# Side-chain changes in a nanobody against a glutaredoxin domain-containing protein

The target was a glutaredoxin domain-containing protein from Bacillaceae: MKPILYTIDGCVECFQVRRHLLTANIEFREKNLLKDRKSATEVFTLVGEVIAPVFVDGEKIVKGLDICHL

The starting nanobody, numbered sequentially rather than by an antibody scheme, was: EVQLVESGGGLVKPGGSLRLSCAASGFTFSERVMAWFRQAPGKEREFVSAIYEDGDTDYADSVKGRFTISRDNAKNSLYLQMNSLRAEDTAVYYCAAARIRPYSERGKTKTTYWGQGTLVTVSS

Backbone model:
């Protein structure tokens, strides 16, 4: 399955990590927590908070600007 | 000071029902996503149900049709009606309150609050 990048609108960190992933040729699906309630619940379940950005690739979970090190 | 206080847990036979309550104080209840999570001994905490600020709900597949989440914004209270209880529902149930926030804001203000839990035991 493709990795998932969870984002919210107006998030500077989300913009930065998205640019990094595209530049690094890392494929991903994007899910917006403000537009999709199930996506917000997914993040809540995975990390115990409803935050963005969060990058999920199988069991690998990377949060915030740490995504820029991928 | 923020408080989330769960109540209503106890011992119940399989097939029985319980109603959990969570009393909230110290934050604007109506603006938060409210949720129930549970943790069985030796297992990771798992999502049970959430109710959003607009009343929209979500449920784990394992509880759909048996559990009903609700909120009363006037009383700052969250509820979970649990019907047709099974042994696998045995866990400590936690109330949680969250706002959707950028990751960088985690260190500046607390955005997610958790209760201390109430034990539900489903046993013959």
């Amino acid at each position: 399955m493709k990795p998932i990048l969870y984002t919210i609108d107006g998030c500077v960190e989300c913009f930065q990590v998205r640019r990094h992933l595209l530049t690094a040729n890392i494929e991903f699906r994007e899910k917006n927590l403000l537009k999709d309630r199930k996506s917000a619940t997914e993040v809540f379940t995975l990390v115990g908070e409803v935050i963005a950005p969060v990058f999920v690739d199988g069991e690998k979970i990377v949060k915030g600007l740490d995504i820029c090190h991928l | 000071e923020v408080q989330l206080v769960e109540s209503g847990g106890g011992l119940v036979k399989p097939g029985g029902s319980l109603r959990l309550s969570c009393a909230a104080s110290g934050f604007t209840f109506s603006e938060r996503v409210m949720a129930w999570f549970r943790q069985a001994p030796g297992k990771e905490r798992e999502f049970v149900s959430a109710i959003y600020e607009d009343g929209d709900t979500d449920y784990a597949d394992s509880v759909k049709g048996r559990f009903t989440i609700s909120r009363d914004n006037a009383k700052n209270s969250l509820y979970l009606q649990m019907n047709s209880l099974r042994a696998e529902d045995t866990a400590v149930y936690y109330c949680a309150a969250a706002r959707i926030r950028p990751y960088s804001e985690r260190g500046k203000t607390k955005t997610t609050y958790w209760g201390q839990g109430t034990l539900v035991t489903v046993s013959s």

All structures and outcomes below were predicted by modelling and, though plausible, have not been checked by experiment.

Round 1. Tyr52→Asp changed a binder CDR2 residue that lay against target Arg37 and Ala40 and hydrogen-bonded to Thr41 and the Arg37 backbone. The variant was a far poorer predicted binder, so the starting design remained the parent. The model could not place it reliably, probably because a short, charged side chain could not replace the ring's packing.

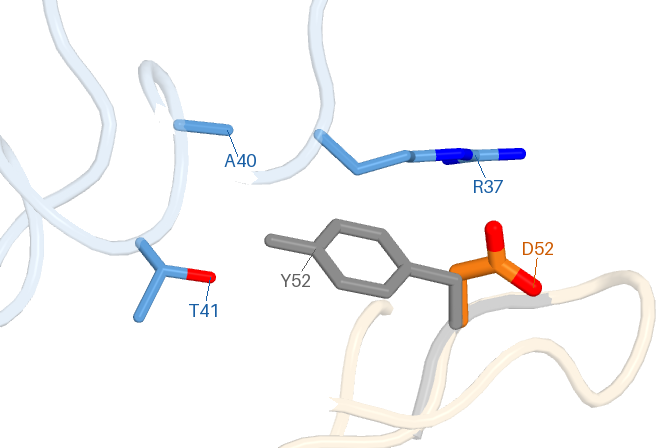
Tyr52→Asp overlaid on the parent's pose, with the old side chain gray, the new one orange, and target Arg37, Ala40 and Thr41 blue. Each close-up shows one of several predicted models, with close polar atoms joined by dashes; the description keeps to bonds found in a majority of the models.

Round 2. Pro102→Ser replaced a CDR3 proline that rested on target Ile8. The change was predicted to be neutral and was not kept. Serine only grazed target Ile8, Cys11, Glu13 and Ala52, suggesting that the proline's packing and rigidity had mattered little.

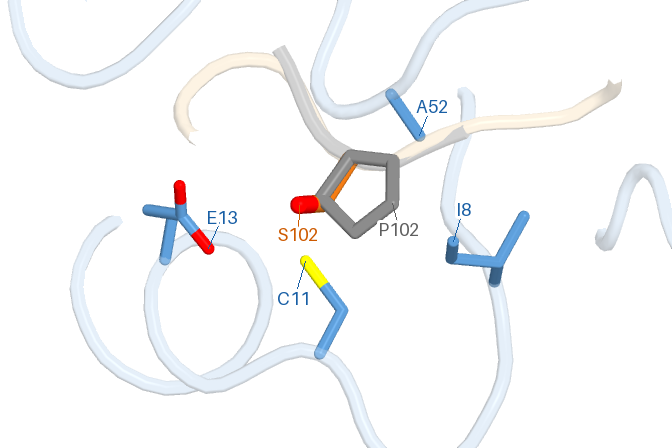
Pro102→Ser with target Ile8, Cys11, Glu13 and Ala52.

Round 3. Ala96→Tyr enlarged a CDR3 residue in contact with target Phe44. This was computed to be unfavorable, and the parent stayed. No dependable binding geometry emerged, perhaps because the space beside Phe44 could hold a methyl group but not another ring.

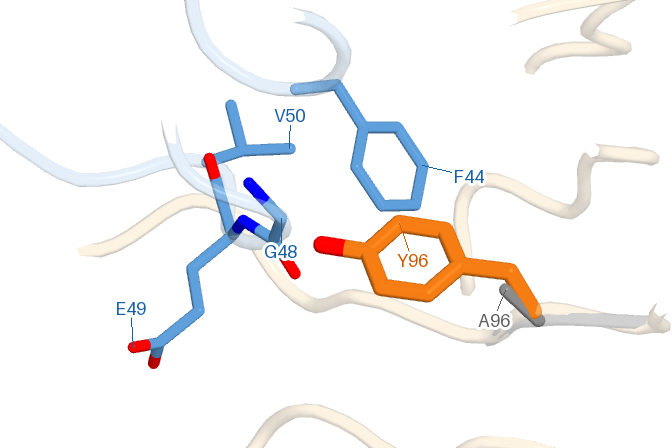
Ala96→Tyr overlaid on the parent's pose, with target Phe44, Gly48, Glu49 and Val50.

Round 4. Tyr52→Phe removed the hydroxyl from the CDR2 residue that touched target Arg37, Ala40 and Thr41. The modelled interaction got much stronger, and this variant became the parent. Phenylalanine made neither of tyrosine's hydrogen bonds but packed against all three residues. The ring was probably the useful part, while the hydroxyl's bonds may not have repaid the cost of removing it from water.

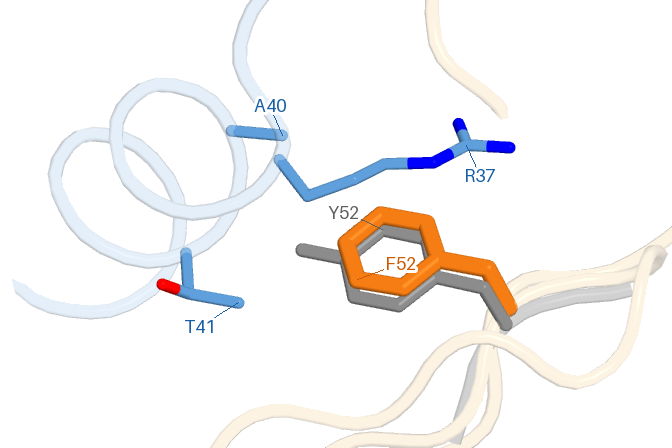
Tyr52→Phe with target Arg37, Ala40 and Thr41.

Round 5. Tyr103→Phe altered a CDR3 residue that lay against target Ile51, Lys63 and Gly64 and shared a backbone hydrogen bond with Ala52. Predicted binding hardly moved, and tyrosine was retained. Those contacts all survived, so the hydroxyl appeared dispensable, although binder Thr112 lost touch with target Phe44.

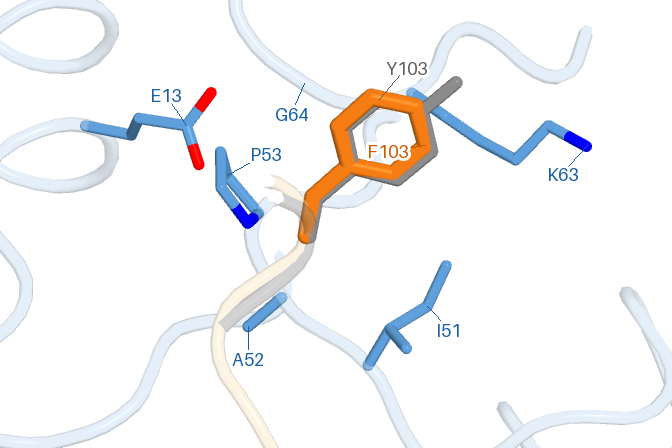
Tyr103→Phe with target Glu13, Ile51, Ala52, Pro53, Lys63 and Gly64.

Round 6. Arg101→Val changed a CDR3 residue whose backbone hydrogen-bonded to those of target Val50 and Ala52. It was predicted to be beneficial and was carried forward. Both bonds remained, while target Arg37 gained a salt bridge with binder Glu53 and packing from binder Asp56. Compact valine may have suited the extended shape that backbone pairing needs, though its own contacts did not explain the gain.

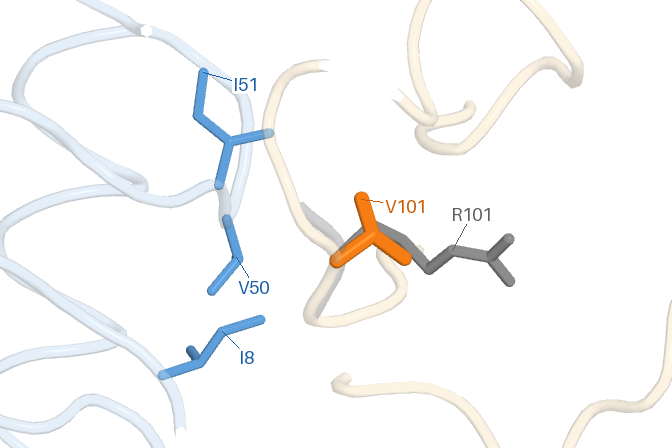
Arg101→Val with target Ile8, Val50 and Ile51.

Round 7. Asp56→Ser removed a CDR2 charge that touched target Arg37 and formed a salt bridge with it. The change was expected neither to help nor to hurt, and it was set aside. Serine hydrogen-bonded to Arg37 instead, apparently an adequate substitute.

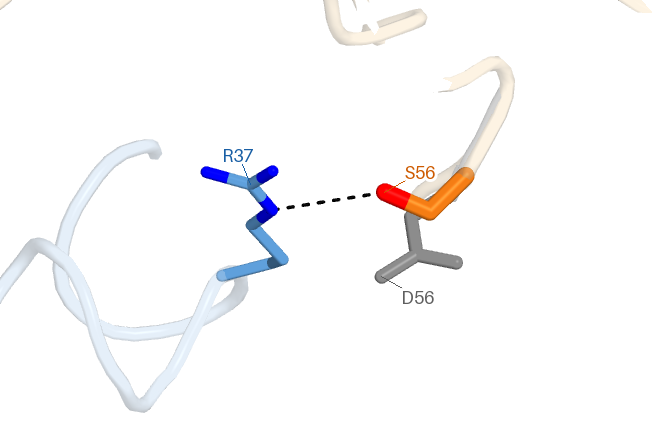
Asp56→Ser with target Arg37.

Round 8. Ala50→Gln lengthened a CDR2 residue that only brushed target Thr41. It was computed to be strongly unfavorable and was dropped. The variant had no reliably modelled position on the target. The alanine's light contact probably did not mean that there was room for a long, polar side chain.

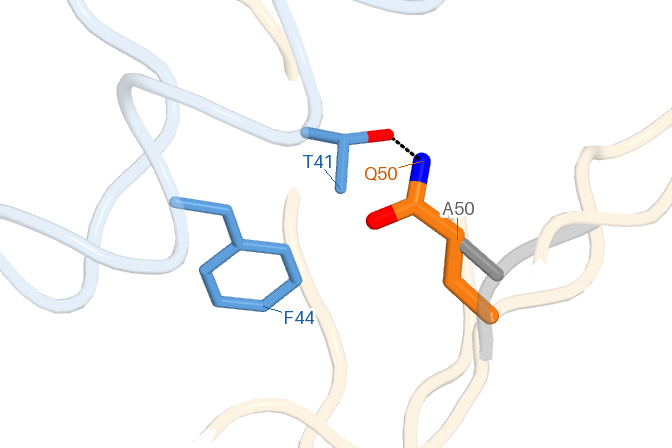
Ala50→Gln with target Thr41 and Phe44.

Round 9. Ala35→Leu added bulk to a CDR1 residue that sat against target Phe44. The modelled interaction got much weaker, so alanine stayed. Leucine still touched Phe44, and binder Thr112 gained a hydrogen bond to the backbone of target Gly48. However, binder Phe37 and Phe47 lost contact with target Thr45, as did binder Trp114 with Gly48. Leucine probably wedged the surfaces apart.

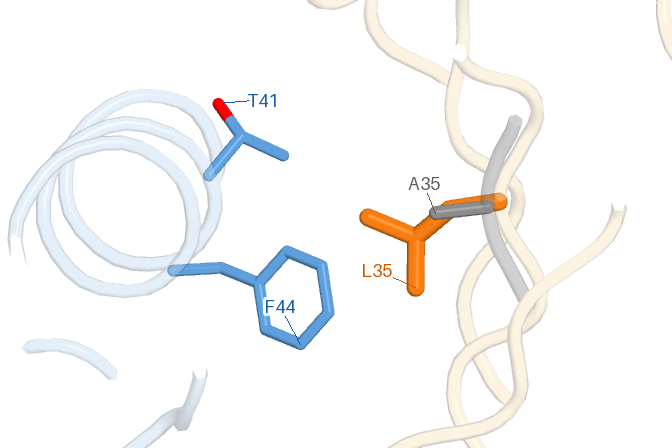
Ala35→Leu with target Thr41 and Phe44.

Round 10. Ile100→Phe replaced a CDR3 residue nestled among target Leu33, Leu34 and Val50. The result was a far poorer predicted binder and was discarded. The ring kept those partners and also reached target Ala40, while binder Arg106 stopped packing against target Glu49. Shape seemed to matter more than size in this hydrophobic patch, though the contacts did not fully explain so large a loss.

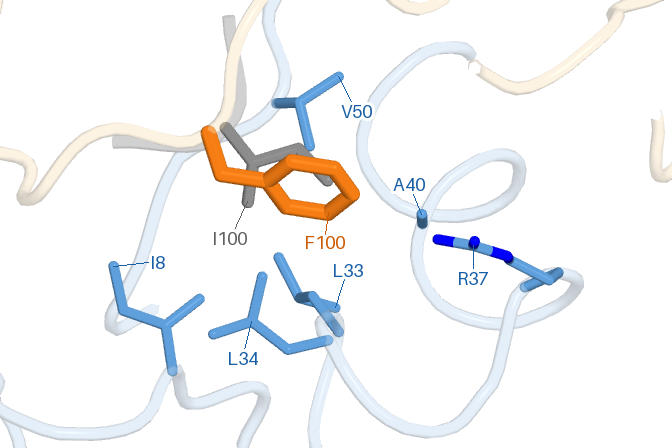
Ile100→Phe with target Ile8, Leu33, Leu34, Arg37, Ala40 and Val50.

Round 11. Tyr103→Arg put a positive charge where the CDR3 ring met target Ile51, Lys63 and Gly64. It was predicted to be deleterious and was not adopted. Arginine preserved that packing and the backbone bond to target Ala52, and added a salt bridge to target Glu13. Binder Ser104 still touched Glu13 but lost its hydrogen bonds to it, so the new bridge may have displaced a better interaction.

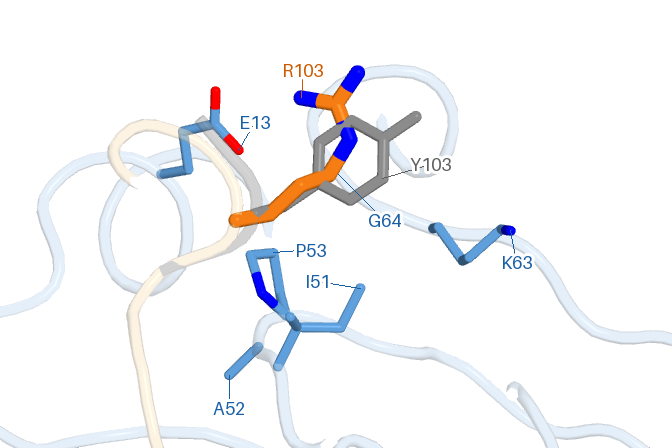
Tyr103→Arg with target Glu13, Ile51, Ala52, Pro53, Lys63 and Gly64.

Round 12. Arg106→Ser shortened a CDR3 residue that lay along target Glu49 and Ile51 and formed a salt bridge with the glutamate. This was computed to be favorable, and the variant became the parent. Serine scarcely reached either residue, and binder Asp56 lost its packing against target Arg37. The contacts offered no clear explanation, but immobilizing a flexible arginine may have cost more than its salt bridge returned.

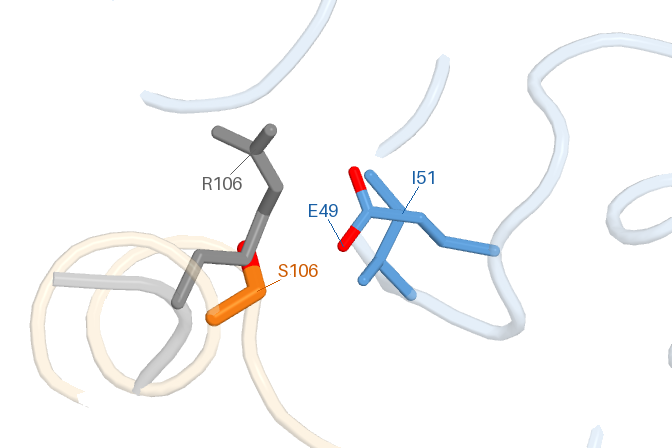
Arg106→Ser with target Glu49 and Ile51.

Round 13. Val101→Ile added one carbon to the CDR3 residue paired with the backbone of target Val50 and Ala52. The change was expected to hurt binding, and valine stayed. The backbone bonds persisted, leaving the cause unclear, though the position may have disfavored the extra bulk.

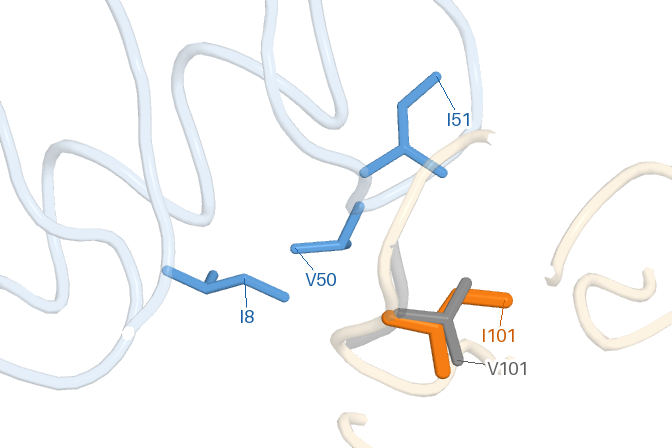
Val101→Ile with target Ile8, Val50 and Ile51.

Round 14. Tyr103→Ala removed the CDR3 ring that covered target Ile51, Lys63 and Gly64. The modelled interaction was about as strong as before, and the parent was retained. Alanine kept only the Ile51 contact and the backbone bond to target Ala52, while binder Ser106 gained a hydrogen bond to target Glu49. The ring apparently contributed less than its contacts suggested.

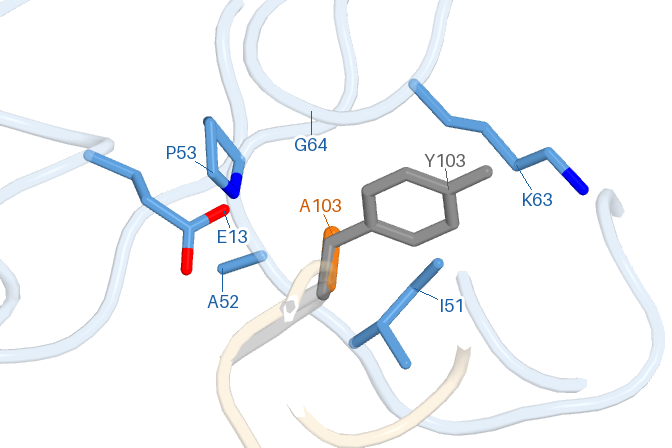
Tyr103→Ala with target Glu13, Ile51, Ala52, Pro53, Lys63 and Gly64.

Round 15. Asp54→Glu extended a CDR2 residue that formed a salt bridge with target Arg37. It was predicted to be neutral and was not carried forward. Glutamate made no consistent contact with the target, so the bridge seemed expendable, perhaps because binder Asp56 also paired with Arg37.

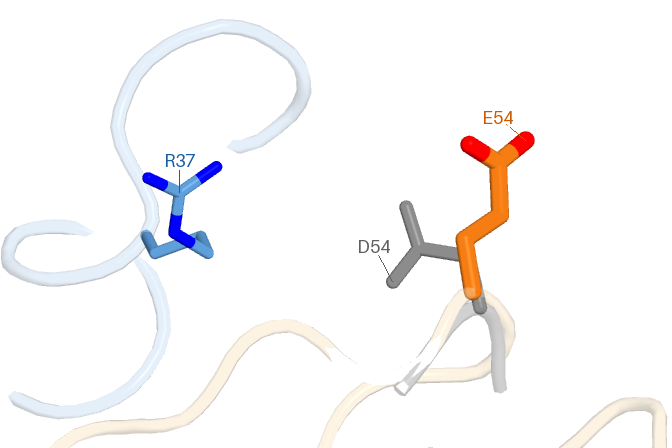
Asp54→Glu with target Arg37.

Round 16. Tyr103→Ser placed a small polar residue at the CDR3 position facing target Ile51, Lys63 and Gly64. The variant was a comparable predicted binder, and tyrosine stayed. Serine lost the packing but held the backbone bond to target Ala52, and binder Thr112 gained contact with target Glu49. This position probably worked mainly through its backbone.

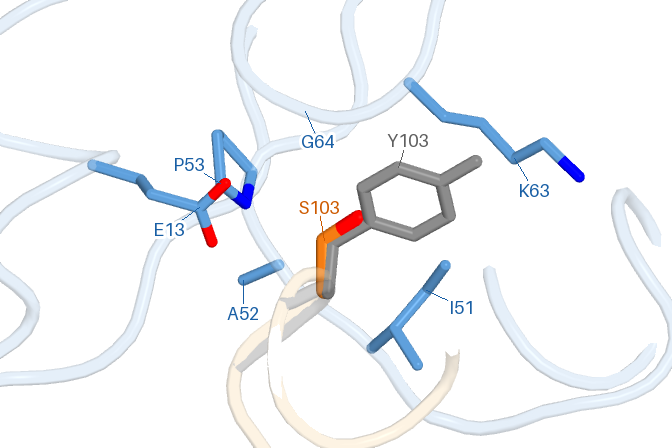
Tyr103→Ser with target Glu13, Ile51, Ala52, Pro53, Lys63 and Gly64.

The best design combined Tyr52→Phe, Arg101→Val and Arg106→Ser, and was a far better predicted binder than the start: EVQLVESGGGLVKPGGSLRLSCAASGFTFSERVMAWFRQAPGKEREFVSAIFEDGDTDYADSVKGRFTISRDNAKNSLYLQMNSLRAEDTAVYYCAAARIVPYSESGKTKTTYWGQGTLVTVSS

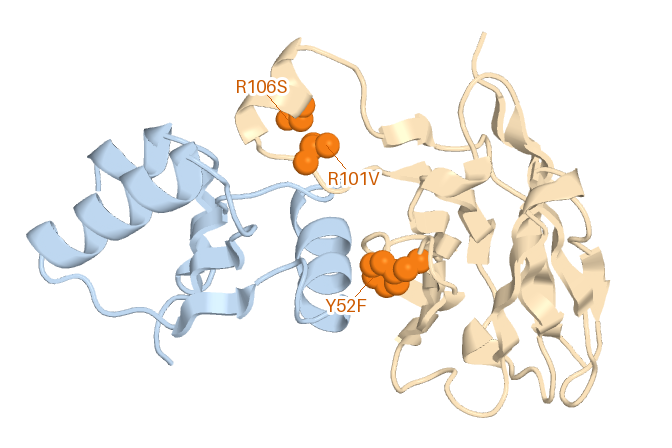
The final complex, with the target pale blue, the binder pale orange and the side chains that differ from the start as orange spheres.

The predictions favored a close, largely nonpolar fit to the target helix running through Arg37 and Thr45. Binder position 52 did best with an aromatic ring lacking a hydroxyl. Positions 35, 50 and 96 favored alanine, which probably let framework Phe37, Phe47 and Trp114 settle against the target. In CDR3, the preferred residues were isoleucine at 100 for the hydrophobic patch, valine at 101 where the backbones paired, and a small serine at 106. Backbone bonds from binder positions 101 and 103, and Ser104's hydrogen bonds to target Glu13, appeared worth preserving.

Binder positions 54, 56 and 102 tolerated the changes tried, and 103 accepted aromatic or small residues. The predictions argued against aspartate at 52, arginine at 103, and added bulk at 35, 50, 96, 100 or 101. On this target, a good steric fit appeared to matter more to predicted binding than additional salt bridges.